# Substitutions in a nanobody designed against a lipoyl-binding domain-containing protein

The target is a lipoyl-binding domain-containing protein from the PVC group.

Target sequence: MKLKMKMPDLSANEAEIEVVRWLIEPGQAVKRGQPLVEVQTDKAVVEVEALATGVLVEHCVAPGAVVTVGQAIAVLEIAELP

Starting nanobody (VHH), numbered sequentially along the chain: QVQLVESGGGLVQAGGSLRLSCAASGSISSRNIMGWYRQAPGKQRELVAAISNGGSTAYADSVKGRFTISRDNAKNTVYLQMNSLKPGDTAVYYCNLFETRGADEYDYWGQGTQVTVSS

The two are predicted to dock like this:
Amino acid sequence: MKLKMKMPDLSANEAEIEVVRWLIEPGQAVKRGQPLVEVQTDKAVVEVEALATGVLVEHCVAPGAVVTVGQAIAVLEIAELP
Amino acid sequence: QVQLVESGGGLVQAGGSLRLSCAASGSISSRNIMGWYRQAPGKQRELVAAISNGGSTAYADSVKGRFTISRDNAKNTVYLQMNSLKPGDTAVYYCNLFETRGADEYDYWGQGTQVTVSS
């Protein structure tokens, strides 16, 4: 099944969130809790982690993109649980 | 040991709304992910939505735009606001907490709460 990950609210206000770099490429396996992407806020560079174990399918945003809270950033393909 | 207590399930007409709650009792690490899974009769359990301690969210395609996951870290409580409910959303909904403590991983499950959507 596909799981769409969204940009968290990493800033106190209307601060821009910029995608710095992807740490995992499409087609690669990911484990729940594993960092996927670095983003820059007005305060720091922050890692956004995988919320489920599976395979990264898609980068929804490119490095250098300015993104908003709640914007889709990644798609994971995950297995159903027993 | 962590215990998860779910509430908010029930019977609702199609198009209606429900809000599920799940409180975690006990001590949990700051490295945790909470979420909601569901299992309909004759189907496998599937992830509905997940939220990290830092507020990152993810949704299954089947519920995006209709369901919203949120959490209150002061209460260690996760919520699922379910809007525009359809009969196909009928399932037992399970709260999940995944946490890491150093190299160790822990996975906790609630007992489940029934959601039934009538036409």
């Amino acid at each position: 099944m596909k799981l769409k990950m969204k940009m968290p609210d990493l800033s106190a206000n209307e601060a821009e969130i910029e995608v710095v770099r992807w740490l995992i490429e499409p087609g690669q396996a990911v484990k729940r809790g594993q960092p996927l992407v670095e983003v820059q806020t007005d305060k720091a560079v922050v890692e956004v982690e995988a919320l489920a174990t599976g395979v990264l399918v898609e980068h929804c945003v490119a490095p250098g993109a300015v993104v908003t809270v709640g914007q889709a950033i990644a798609v994971l393909e995950i297995a159903e649980l027993p | 040991q962590v215990q998860l207590v779910e509430s908010g399930g029930g019977l609702v007409q199609a198009g209606g709304s429900l809000r599920l709650s799940c409180a975690a009792s006990g001590s949990i690490s700051s490295r945790n992910i909470m979420g909601w899974y569901r299992q309909a009769p004759g189907k496998q359990r599937e992830l509905v939505a997940a939220i990290s301690n830092g507020g990152s969210t993810a949704y299954a395609d089947s519920v995006k735009g209709r369901f919203t996951i949120s959490r209150d870290n002061a209460k260690n409580t996760v919520y699922l606001q379910m809007n525009s409910l359809k009969p196909g959303d009928t399932a037992v909904y399970y709260c999940n907490l995944f946490e890491t403590r150093g190299a160790d991983e822990y996975d906790y499950w609630g007992q489940g709460t029934q959601v039934t959507v009538s036409s």

All structures and all changes in binding described here come from computation, and none has been measured.

## 1. T57Q

Replacing Thr57 in CDR2 of the starting design with glutamine greatly improves predicted binding. Both residues form a main-chain hydrogen bond with the backbone of target Lys6, a contact that needs no particular side chain. Elsewhere, binder Ser56 comes to rest against target Leu51, and binder Glu105 loses its salt bridge to target Lys31.

These contacts do not explain the size of the gain, although the new Leu51 contact may mean that CDR2 settles more closely onto the target. T57Q is carried forward.

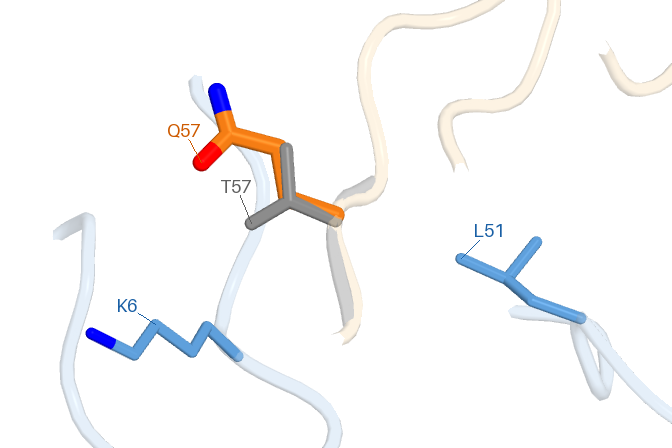
The T57Q site with target Lys6 and Leu51, showing the old side chain in gray, the new one in orange and target residues in blue. The close-ups each come from a single predicted structure, whose polar contacts are dashed; a bond that most other predictions lack is treated as absent in the text.

## 2. A58W

With tryptophan in place of Ala58 in CDR2, predicted binding is greatly reduced relative to the best design so far. The alanine methyl group sits among target Leu3, Met5 and Leu51, while its neighbors, binder Gln57 and Tyr59, hydrogen-bond to the backbone of a target strand.

The variant cannot be placed reliably on the target, so its contacts are unknown. An indole ring probably cannot fit where the two backbones run so close together.

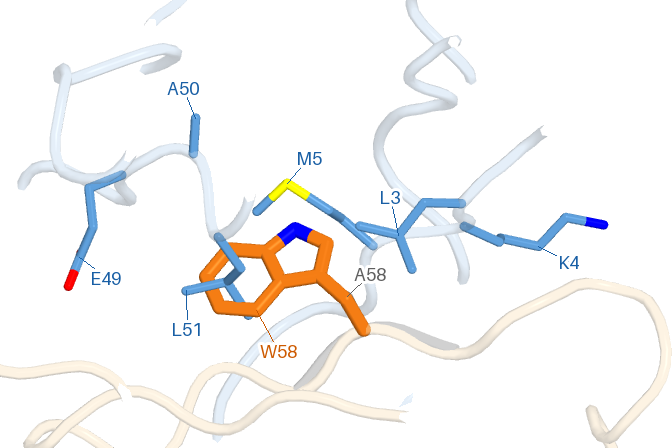
A58W superimposed on the earlier design's pose, with target residues including Leu3, Met5 and Leu51.

## 3. I33N

The CDR1 substitution I33N reduces predicted binding. Binder Ile33 lies against target Arg32 and Leu51. Asparagine keeps the Leu51 contact and forms a hydrogen bond to Arg32, but binder Asp107 loses its salt bridge to that arginine and binder Ser56 parts from target Leu51.

The new hydrogen bond appears to be a poor exchange for nonpolar packing and an existing charge pair. Ile33 is retained.

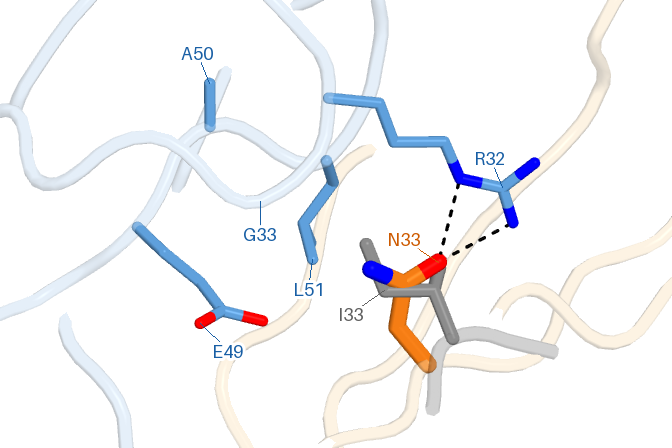
I33N and the surrounding target residues, including Arg32 and Leu51.

## 4. S52L

Predicted binding is sharply reduced when Ser52 in CDR2 becomes leucine. The serine only grazes target Glu49 and Leu51, which might suggest room for a larger hydrophobic group, yet the leucine variant yields no dependable model of the complex. A small side chain may be useful here because it lets the rest of CDR2 approach the target.

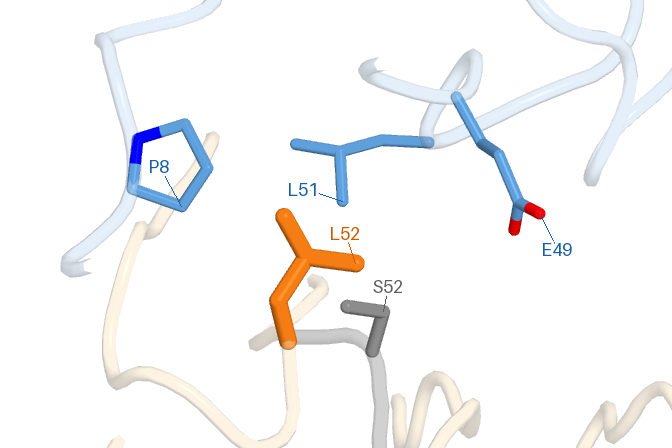
S52L shown with target Pro8, Glu49 and Leu51.

## 5. Y59M

Exchanging Tyr59 of CDR2 for methionine greatly reduces predicted binding. The tyrosine hydrogen-bonds through its main chain to the backbone of target Lys4 and also packs against target Lys6. Methionine preserves the hydrogen bond but not the packing, and the backbone hydrogen bond between binder Asp61 and target Lys2 also disappears.

A flat aromatic ring is a good partner for the aliphatic part of a lysine. Here it may also steady the backbone pairing further along the strand.

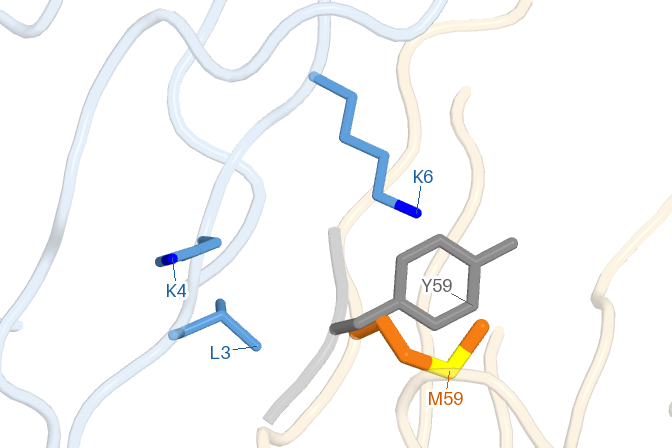
Y59M beside target Leu3, Lys4 and Lys6.

## 6. A58P

Proline at binder position 58 leaves predicted binding greatly reduced. No reliable bound arrangement emerges to show what becomes of the alanine's contacts with target Leu3, Met5 and Leu51. Proline adds bulk and restricts the main chain, and either effect could disturb a segment that pairs with a target strand.

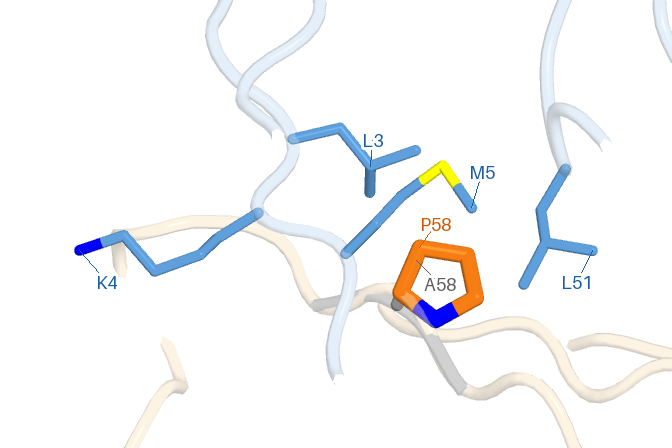
A58P overlaid on the earlier design's pose, with target Leu3, Lys4, Met5 and Leu51.

## 7. G55T

Predicted binding is essentially unchanged by G55T in CDR2. Binder Gly55 makes only marginal contact with target Pro8, whereas threonine hydrogen-bonds to the backbone of target Asp9. A bond at the rim of an interface competes with water, which may be why it brings no net benefit. The best design so far keeps its glycine.

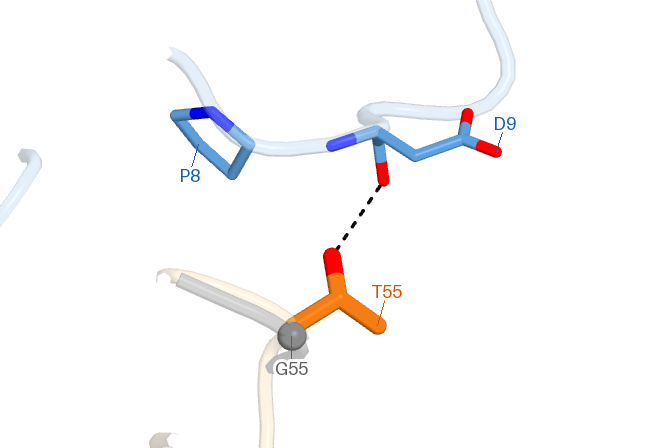
G55T next to target Pro8 and Asp9.

## 8. A58V

The A58V variant shows greatly reduced predicted binding. Valine is chemically suited to target Leu3, Met5 and Leu51, the nonpolar residues around binder Ala58, but its complex cannot be modelled with confidence. The likely difficulty is shape, since even a modest branched side chain may hold the paired backbones apart.

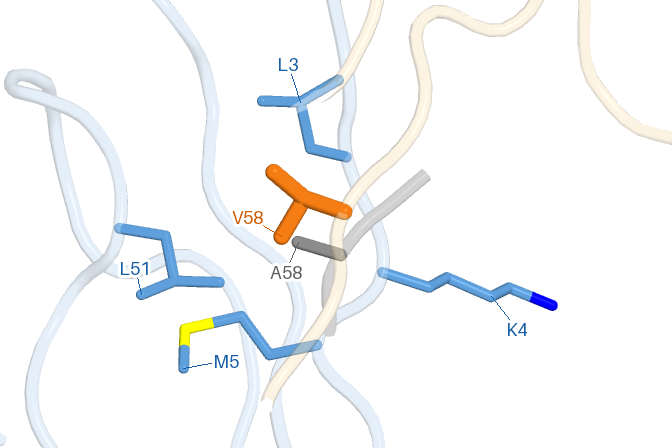
A58V with target Leu3, Lys4, Met5 and Leu51.

## 9. A58F

Substituting phenylalanine for binder Ala58 strongly reduces predicted binding. In principle a phenyl ring could pack well with the alanine's partners, target Leu3, Met5 and Leu51, but the variant's position on the target is uncertain. As with tryptophan and valine, added hydrophobic surface seems to be of no use without space to receive it.

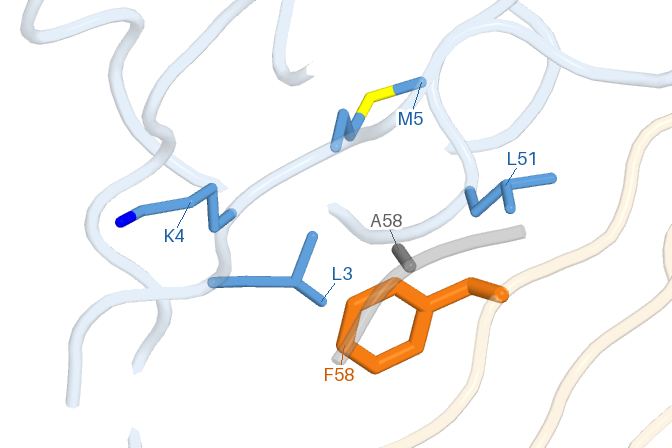
A58F and target residues Leu3, Lys4, Met5 and Leu51.

## 10. A58D

When binder Ala58 becomes aspartate, predicted binding is greatly reduced. There is no trustworthy model of the new contacts. In the alanine's place, a carboxylate would have to shed water to lie among target Leu3, Met5 and Leu51, none of which can offset its charge. That cost probably adds to the cost of its larger size.

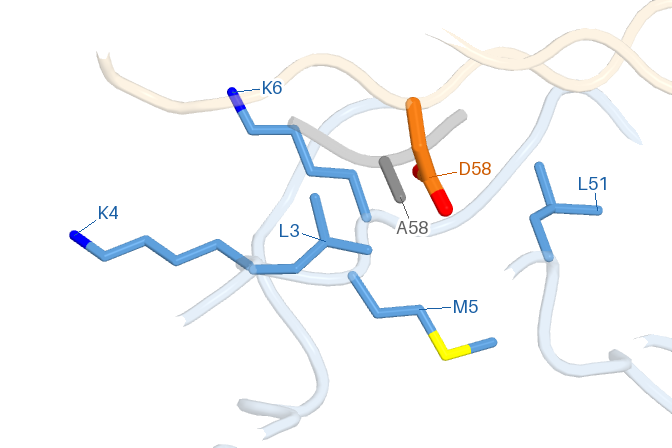
A58D with nearby target residues, including Leu3, Met5, Lys6 and Leu51.

## 11. S52R

Arginine in place of binder Ser52 reduces predicted binding. Where serine hardly reaches the target, arginine forms a salt bridge with target Glu49 and packs against target Leu51.

These contacts look favorable, but they apparently do not repay the cost of fitting a long side chain at this position. The charge pair and the flexibility of arginine may explain why the loss is smaller than with leucine.

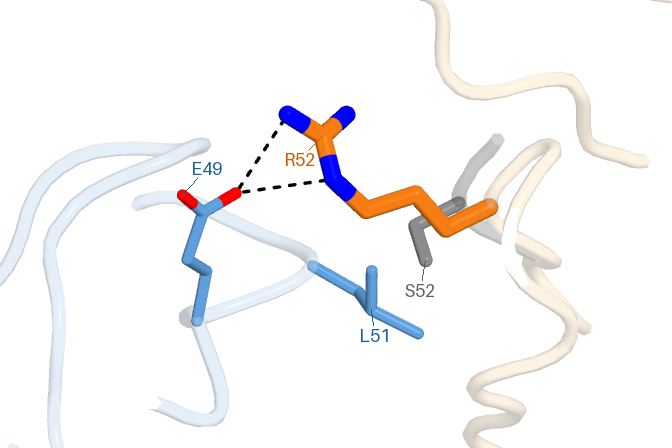
S52R alongside target Glu49 and Leu51.

## 12. F98W

Predicted binding is improved by F98W in CDR3. Binder Phe98 rests against target Arg32, and tryptophan keeps this contact while extending to target Gly33.

Aromatic rings pack well against arginine, and glycine leaves its backbone open to a flat neighbor. The larger indole therefore probably helps by covering more of this target loop. F98W joins T57Q in the best design so far.

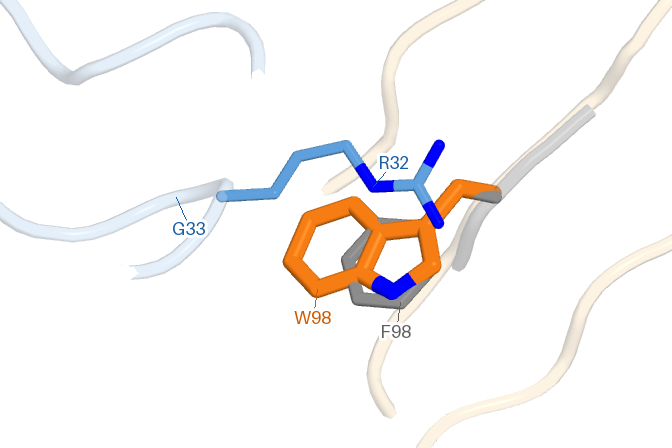
F98W with target Arg32 and Gly33.

## 13. S52F

Introducing S52F into the T57Q+F98W design greatly reduces predicted binding. Phenylalanine packs against target Glu49 and Leu51, which the serine only brushes, and binder Arg31 gains a hydrogen bond to the backbone of target Gly33.

The added contacts do not account for the loss. Together with the leucine and arginine variants, the result suggests that bulk at position 52 interferes with the seating of CDR2.

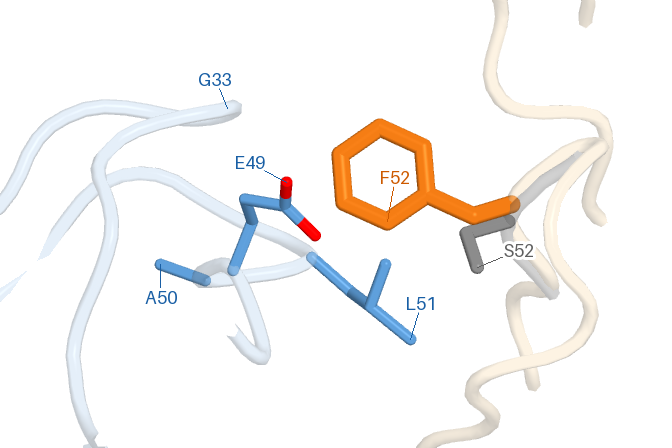
S52F with target Gly33, Glu49, Ala50 and Leu51.

## 14. G55M

Methionine at binder position 55 leaves predicted binding about the same. Glycine lies at the fringe of target Pro8, and the much longer methionine still only skims target Pro8 and Asp9. A contact between binder Gln44 and target Glu80 is lost without evident consequence.

Position 55 thus accepts both threonine and methionine and profits from neither, as expected of a peripheral site. The substitution is not kept.

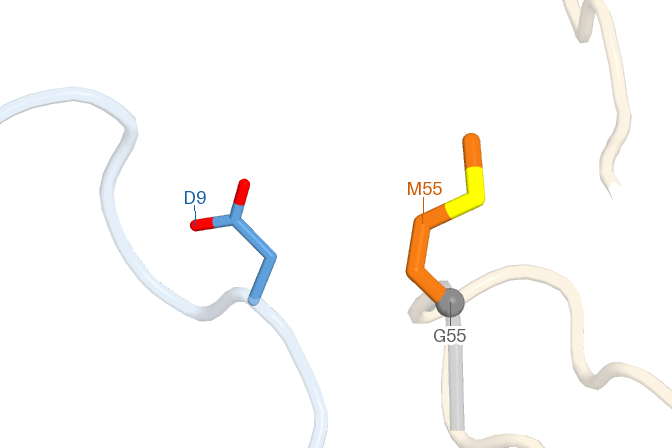
G55M near target Asp9.

## 15. A50N

Changing Ala50 in CDR2 to asparagine reduces predicted binding. Both residues contact target Leu51, and asparagine adds a hydrogen bond to its backbone. However, the hydrogen bond from binder Asn96 in CDR3 to target Arg32 is lost.

As with I33N, a new polar contact coincides with the loss of an existing one to target Arg32. This suggests that the arrangement around the arginine is worth more than the added bond.

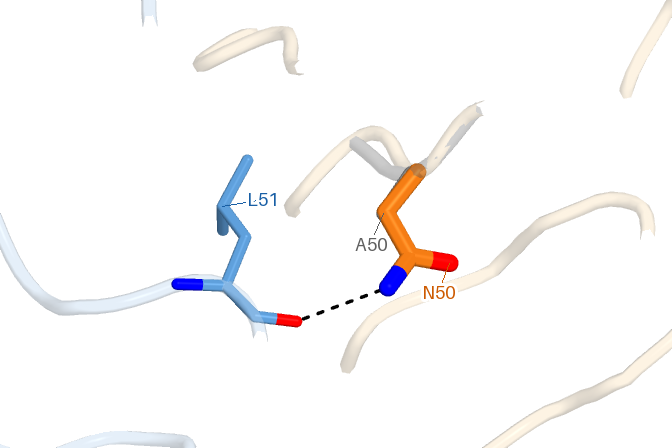
A50N beside target Leu51.

## 16. A58S

With serine replacing binder Ala58, predicted binding is greatly reduced. Serine touches the same target residues as alanine, Leu3, Met5 and Leu51, so no missing contact explains the result.

The probable cost is burial of a hydroxyl group among nonpolar side chains. Because even this small change is poorly tolerated, the site appears to select for both minimal size and nonpolar character.

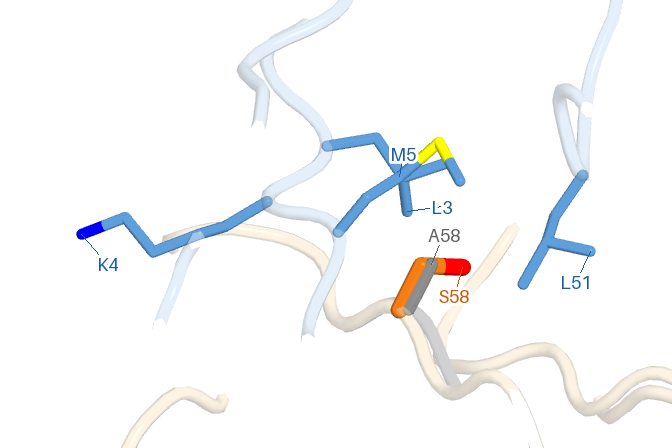
A58S shown with target Leu3, Lys4, Met5 and Leu51.

## 17. S56T

The CDR2 substitution S56T improves predicted binding. Serine and threonine both lie against target Pro8 and Leu51, so the gain involves no new partner. The extra methyl group may fill the space by these nonpolar residues more completely, and β-branching may favor an extended backbone next to the paired segment. S56T is carried forward with T57Q and F98W.

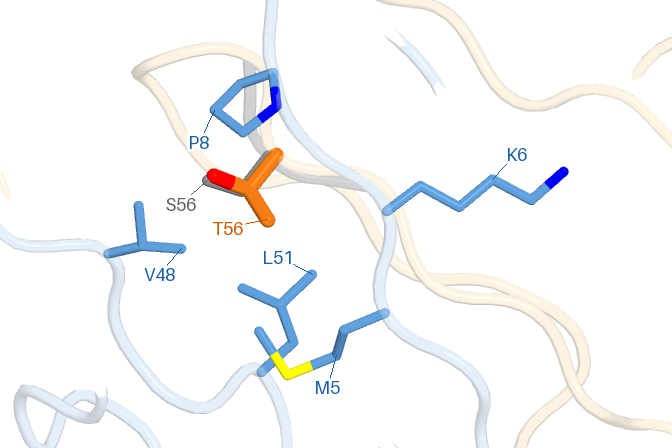
S56T with target residues including Met5, Pro8, Val48 and Leu51.

## 18. W98M

Predicted binding is reduced when Trp98 in CDR3 becomes methionine. The new side chain still contacts target Arg32 but no longer reaches target Gly33. This is consistent with the F98W result, and suggests that a broad, rigid ring suits this loop better than a narrow, flexible chain. Trp98 is retained.

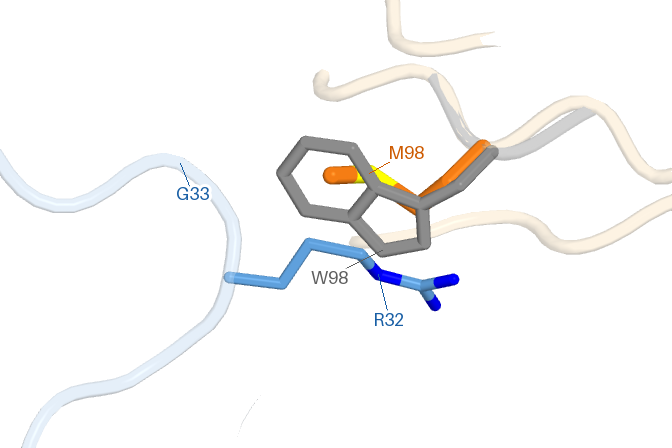
W98M next to target Arg32 and Gly33.

## Final design

The best design overall is S56T+T57Q+F98W. Its predicted binding is greatly improved over that of the starting nanobody, and its interface is modelled with confidence.

Final sequence: QVQLVESGGGLVQAGGSLRLSCAASGSISSRNIMGWYRQAPGKQRELVAAISNGGTQAYADSVKGRFTISRDNAKNTVYLQMNSLKPGDTAVYYCNLWETRGADEYDYWGQGTQVTVSS

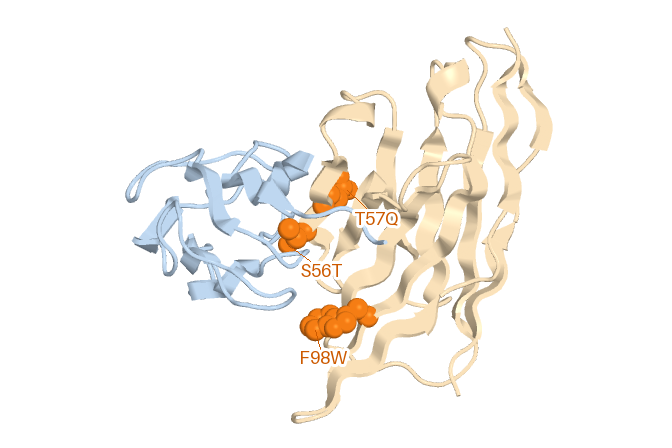
The whole final complex, with the target in pale blue, the binder in pale orange and the side chains that differ from the start as orange spheres.

## What the predictions favor against this target

The modelled interface centers on backbone pairing, in which binder Gln57, Tyr59 and Asp61 hydrogen-bond to target Lys6, Lys4 and Lys2, respectively. Along this segment the predictions favor threonine at 56, against target Pro8 and Leu51, and the aromatic tyrosine at 59, against target Lys6. Glutamine is strongly preferred to threonine at 57, for reasons the contacts leave open. Position 58 calls for alanine, as every larger or more polar replacement tried greatly reduces predicted binding.

Around target Leu51 and Arg32, the predictions favor nonpolar residues at binder positions 33 and 50, the small serine at 52 and tryptophan at 98, with Asn96 and Asp107 kept as polar partners of the arginine. The framework also contributes, although it was not varied. Binder Leu47 meets target Leu3 and Ile78, and binder Tyr37, Arg45 and Trp109 gather around target Leu81.

Position 55 tolerates change but shows no predicted gain. The substitutions to avoid are those that add bulk at 52 or 58, bury a polar group at 58, remove the aromatic ring at 59 or 98, or gain a hydrogen bond at the expense of the existing contacts to target Arg32.